Q: What surface of the target does the binder cover?

A: The target is a globin from Pseudoalteromonas, possibly one domain of a larger protein. The binder covers a mostly helical patch where leucines, a tyrosine and a methionine lie beside several lysines. All structures here are models, so every effect on binding is a prediction, not a measurement.

Q: Here is the target: MSLSPYQFQLLTTSSKDVCDNFEHFFTYFNLLIKKKLPTFIPLSGVFDHKKNICALAAHLTSQQSVWLFIDKHREYLSRLFQDKHQVNIFSDVFLMALSATLKSKLTLAVRKAWQTILFVFTNMVQTQIHGYSNVVSMQHYRTKRNMLTQLDGKLRSDP

And here is the starting design, a 92-residue minibinder: MKKKKKLSKKIKKRLRALVKALAKQEAKDDDGTDEILLKIADFILKNKIDSDDDIEEALDIAEEVLKESDDISDDQADEIIDLVKDVFEVDD

How do they meet?

A: The binder's helix 2 lays L37, L38, A41 and L45 against the target's H24, T27, Y28, L31, L32 and A100. Its helix 4 puts L83, V84, V87 and F88 along the target's T27, N30, L31, K34 and K35. Binder aspartates 30, 34, 42 and 86 form salt bridges with target lysines.

Q: Taking the binder edits in turn, does L45F reduce how well it holds onto the target?

A: No, the predicted hold becomes firmer. The leucine in helix 2 packs against the target's H24, T27 and Y28, and phenylalanine keeps those neighbors. Its broad ring probably covers them more fully. The binder's D31 also gains a salt bridge with the target's K36. L45F carries forward, making this the best design so far, against which candidates are now compared.

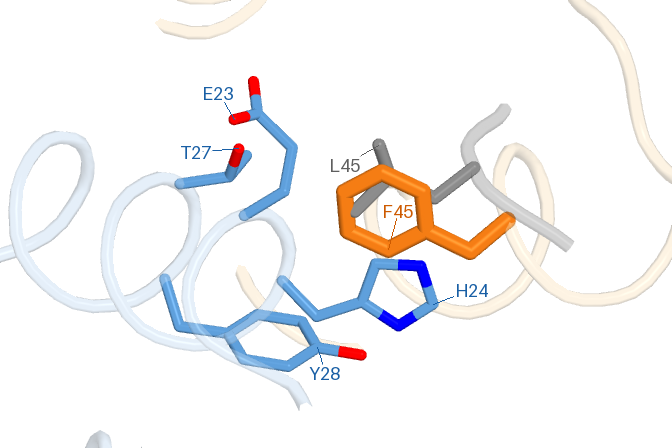
L45F beside the target's H24, T27 and Y28, with the old side chain in gray, the new one in orange and target residues in blue. Throughout, dashed lines are the polar contacts of just the one model drawn; the text follows the consensus of the predictions, so the two can differ.

Q: Explain what L38Y does to binding.

A: It severely impairs predicted binding. The binder's L38, in helix 2, nestles among the target's Y28, L32 and A100. With tyrosine there, no reliable bound arrangement emerges, so its contacts are unknown. A long ring tipped with a hydroxyl may be too much for this nonpolar spot. Leucine stays.

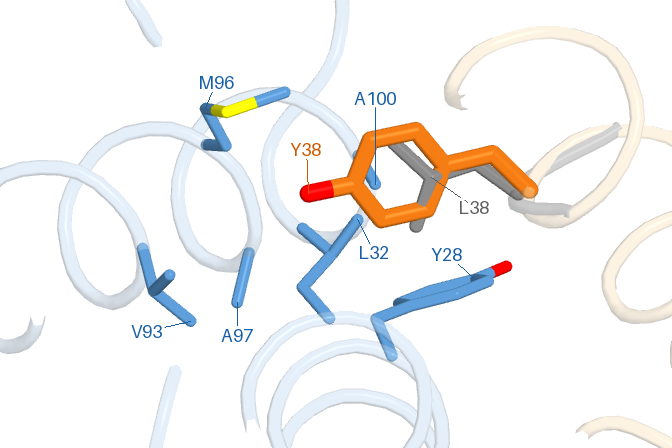
The L38Y variant laid onto the earlier design's pose, near the target's Y28, L32, M96 and A100.

Q: Is the F45Y variant predicted to strengthen or weaken binding?

A: It is predicted to weaken it greatly. Tyrosine still lies against the target's H24, T27 and Y28, and even adds a hydrogen bond to T27. However, the binder's K46 now comes close to the target's K103, pairing like charges, and the binder's D34 stops packing against the target's K35. That repulsion, or the cost of stripping water from the hydroxyl, may outweigh the new bond. Phenylalanine stays.

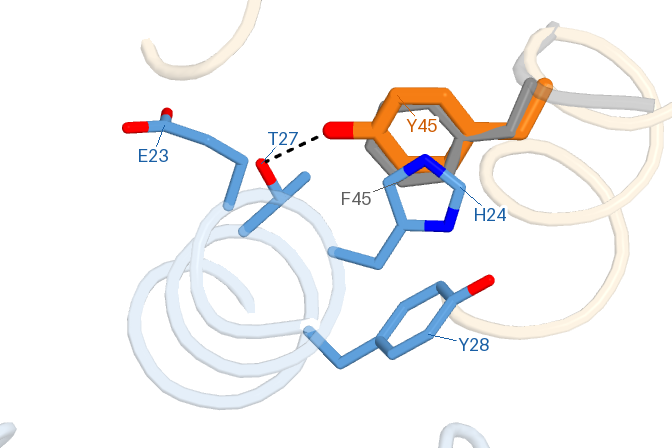
F45Y beside the target's H24, T27 and Y28.

Q: Does A21S do anything to binding at all?

A: Not really; it is predicted to be neutral. Position 21 is in the binder's helix 1, and neither alanine nor serine makes lasting contact with the target. Elsewhere, the binder's D86 stops packing against the target's K34, at no apparent cost. The edit is not kept.

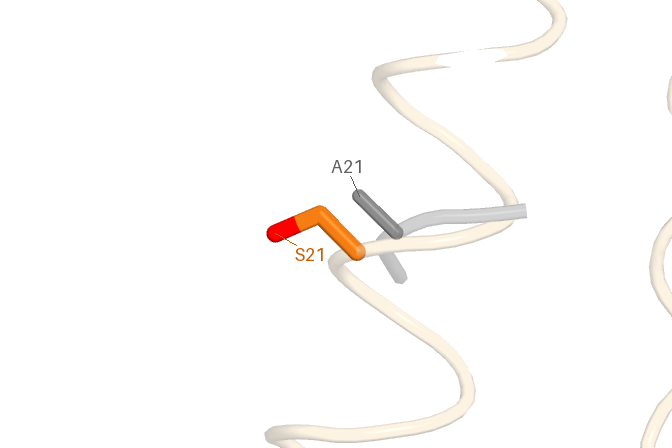
A21S, with no target residue close enough to be drawn.

Q: What happens to binding if we go with D30G?

A: Predicted binding is roughly unchanged. In the best design so far, this binder loop residue makes a backbone hydrogen bond to the target's K35. Glycine has no persistent contact, and the binder's D34 also loses its packing against that lysine. Both interactions seem dispensable, but with nothing gained, aspartate stays.

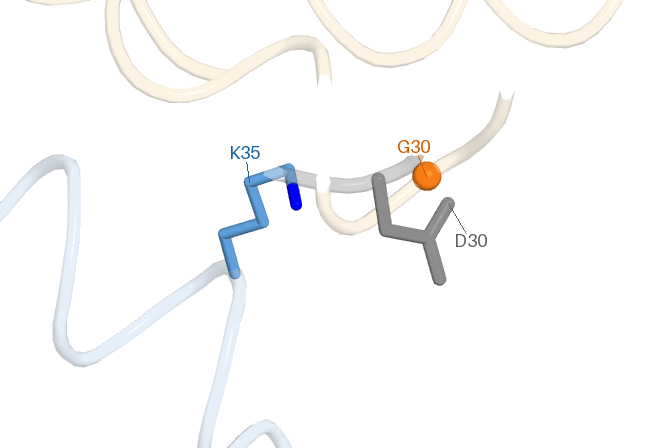
D30G near the target's K35.

Q: Does L37A loosen the binder's hold?

A: Yes, the predicted hold is much reduced. This helix 2 leucine rests against the target's L31 in the starting design and against its K35 in the best design so far. With alanine, the binder has no dependable placement on the target. A lone methyl group probably leaves a gap in the interface or in the binder's own packing. Leucine stays.

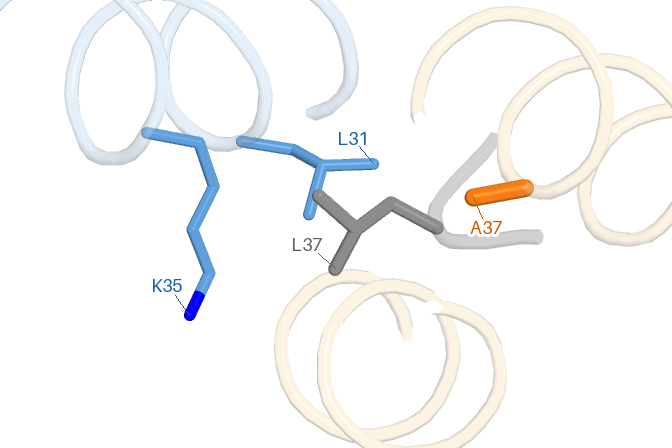
L37A near the target's L31 and K35.

Q: Explain how D30E affects binding.

A: It leaves predicted binding essentially unchanged. Glutamate keeps the negative charge on a longer side chain, but the backbone hydrogen bond to the target's K35 disappears and nothing lasting replaces it. Since glycine fares similarly, this loop position appears to need neither that bond nor a charge. The edit is set aside.

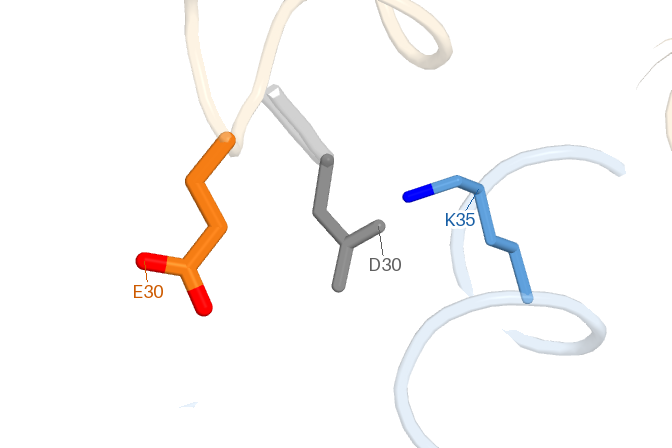
D30E near the target's K35.

Q: Is L38Q predicted to strengthen or weaken binding?

A: It is predicted to weaken it sharply. The binder settles in a different pose, where the glutamine touches the target's T27 instead of sitting among Y28, L32 and A100. Glutamine is near leucine in size, but its amide needs hydrogen bond partners. Together with the tyrosine result, this suggests the site wants a nonpolar side chain of leucine's shape. Leucine stays.

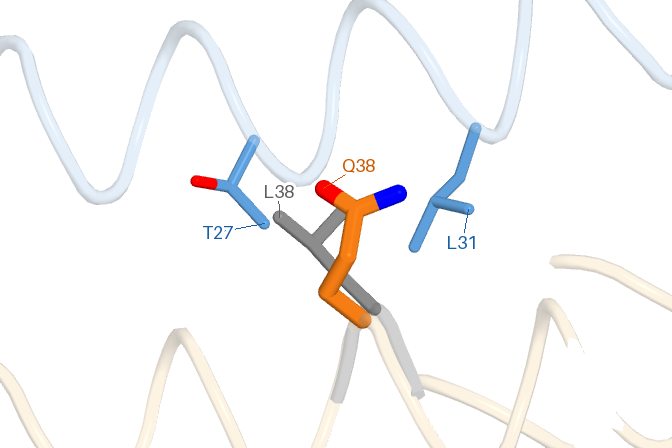
L38Q near the target's T27 and L31, with the old binder laid onto the new pose.

Q: Does F88S do anything to binding?

A: Yes, it weakens it greatly in the model. The phenylalanine in the binder's helix 4 lies against the target's T27, which the small, polar serine does not reliably reach. The binder's D30, D31 and D86 also lose, respectively, a hydrogen bond to the target's K35, a salt bridge with K36 and packing against K34. Such scattered losses suggest the ring helps seat the whole binder. It stays.

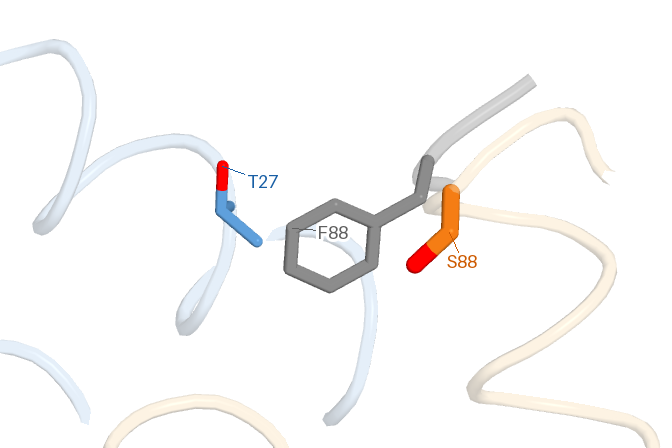
F88S near the target's T27.

Q: What happens with D34T?

A: Predicted binding gets weaker. The binder's D34, in helix 2, forms salt bridges with the target's K35 and K36 while packing against L32, K35 and M96. Uncharged threonine only grazes these residues. The binder's L38 also loses the target's A100, and the binder's D30 loses its backbone bond to K35. New salt bridges, from the binder's D30 to K36 and its E79 to K35, apparently cannot compensate. A negative charge in this particular place seems to matter, and aspartate stays.

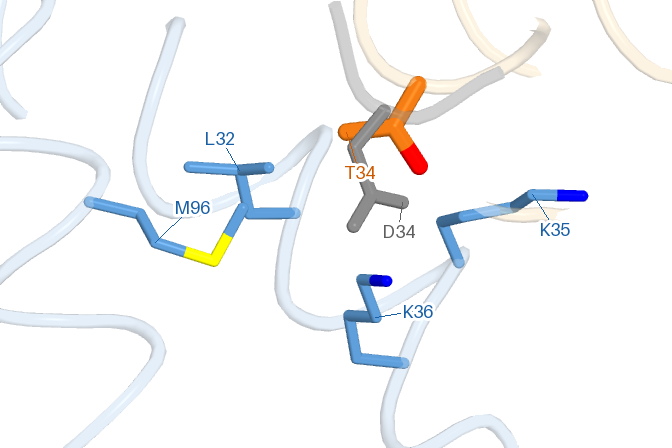
D34T among the target's L32, K35, K36 and M96.

Q: Does E35I reduce the hold on the target?

A: No, the predicted hold is about the same. Although the binder's position 35 is in helix 2, neither glutamate nor isoleucine consistently touches the target. A more hydrophobic side chain presumably offers little when it has no target surface to cover. The edit is not kept.

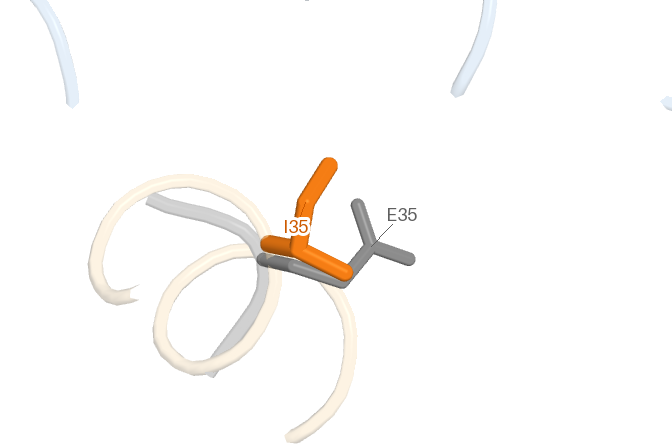
E35I, with no target residue near enough to be shown.

Q: Explain what D31H does to binding.

A: It leaves predicted binding about where it is. The aspartate in the binder's loop has a salt bridge with the target's K36, whereas histidine finds no regular partner. That bridge evidently adds little, perhaps because water competes for it, which also makes it an unlikely reason for the gain from L45F. Aspartate stays.

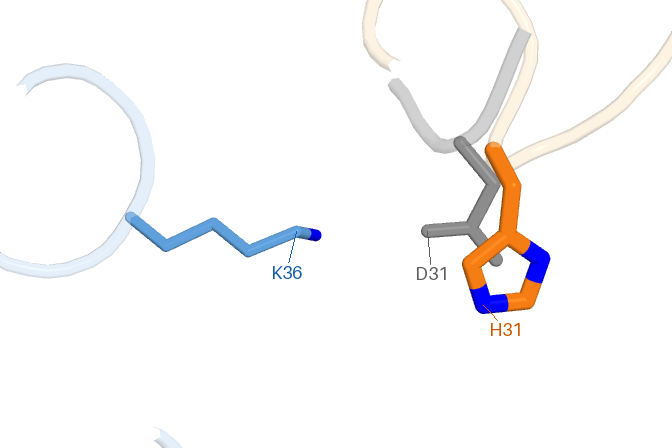
D31H near the target's K36.

Q: Is F88P predicted to strengthen or weaken binding?

A: It is predicted to weaken it severely. Like serine, proline gives up the contact with the target's T27. The binder's V87 also leaves the target's N30, and the binder's D30 loses its bond to K35. The binder's D86 trades packing against the target's K34 for a backbone hydrogen bond, while its L37 and E79 gain contact with the target's L31 and K35. Proline may distort helix 4, but the missing ring is the likelier explanation, since serine lacks it too. Phenylalanine stays.

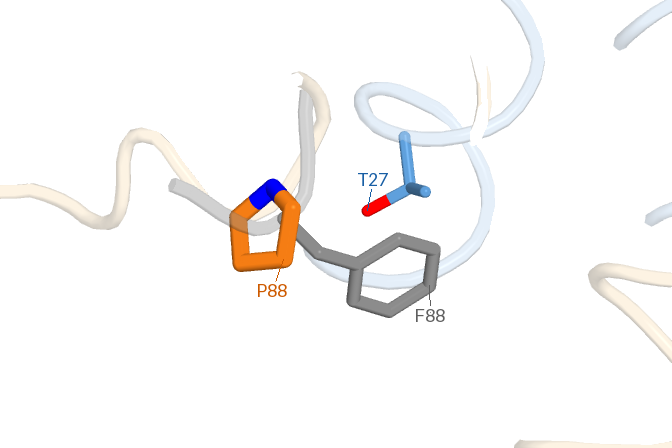
F88P near the target's T27.

Q: Does V84H do anything to binding at all?

A: Yes, it is predicted to strengthen it. Valine and histidine both rest against the target's L31 from the binder's helix 4, and the only contact change is that the binder's D34 stops packing against the target's K35. The contacts do not explain the gain, though the flat ring might cover L31 better. V84H joins L45F in the best design so far.

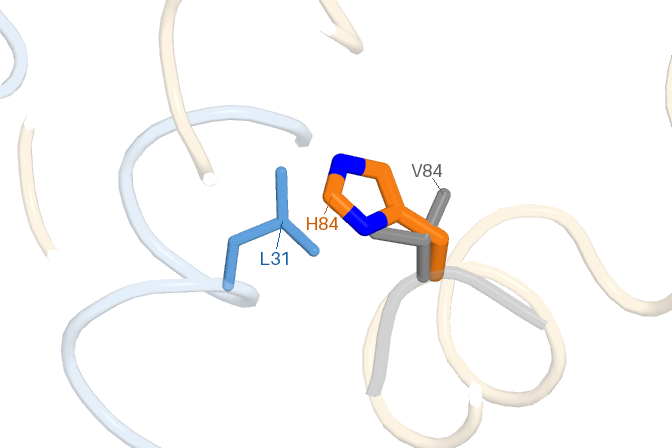
V84H beside the target's L31.

Q: What happens if we go with L37I?

A: Little changes in predicted binding. The binder's leucine leans on the target's K35, and isoleucine leans on L31 instead. The binder's D42 gains packing against the target's Y28, while its D34 loses contact with M96. Set beside the alanine result, this suggests nonpolar bulk matters more here than exact branching. Leucine stays.

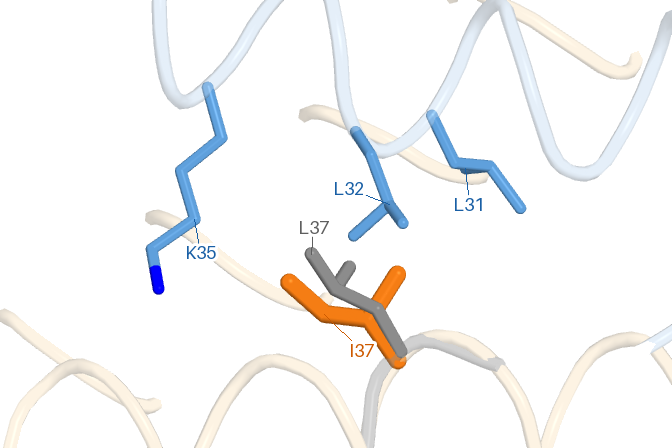
L37I near the target's L31, L32 and K35.

Q: Does I72L reduce how well the binder holds on?

A: No, the predicted hold is essentially unaffected. This binder loop position has no sustained target contact with either residue, and the two side chains are similar in size and chemistry. The edit is not kept.

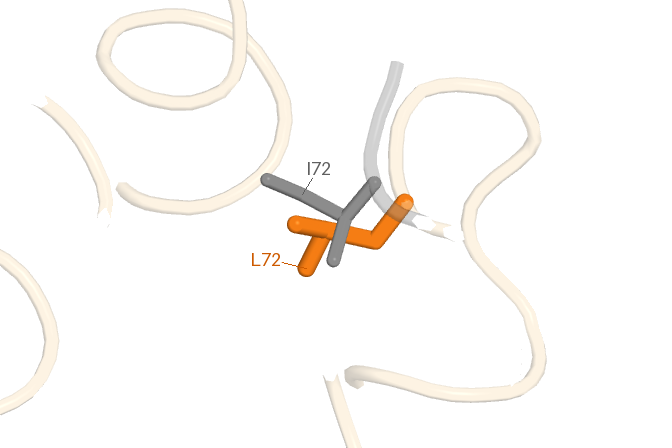
I72L, with no target residue close enough to appear.

Q: Which design is best overall?

A: The one carrying L45F and V84H, which is predicted to bind far better than the start and has a confidently modeled interface. Its sequence is: MKKKKKLSKKIKKRLRALVKALAKQEAKDDDGTDEILLKIADFIFKNKIDSDDDIEEALDIAEEVLKESDDISDDQADEIIDLHKDVFEVDD

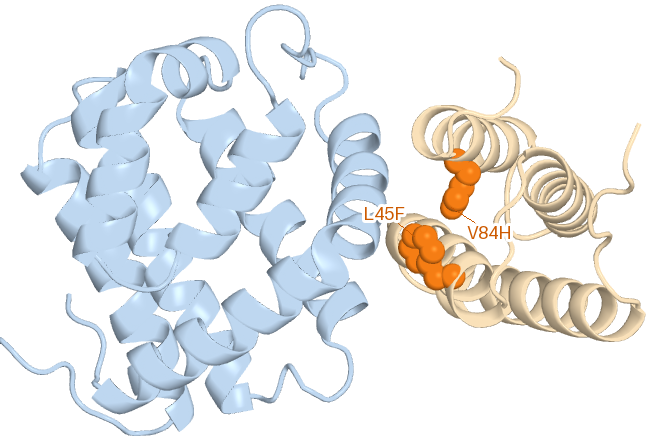
The whole final complex, with the target in pale blue, the binder in pale orange and the L45F and V84H side chains as orange spheres.

Q: What does this target want from a binder?

A: The predictions favor close, largely nonpolar packing from helices 2 and 4. On the binder, that means leucine at 38 for the target's Y28, L32 and A100, leucine or isoleucine at 37, and phenylalanine at both 45 and 88, each touching the target's T27. Histidine is favored over valine at 84, against the target's L31.

They also favor aspartate at binder position 34, facing the target's K35 and K36. The binder's D42 and D86 pair with the target's K103 and K34, and its T33, A41, L83 and V87 add contacts, though none of these is tested by an edit. The edits tried at binder positions 21, 30, 31, 35 and 72 make little predicted difference.

The changes to avoid, according to the predictions, are tyrosine or glutamine at 38, a hydroxyl on the ring at 45, alanine at 37, serine or proline at 88, and uncharged threonine at 34.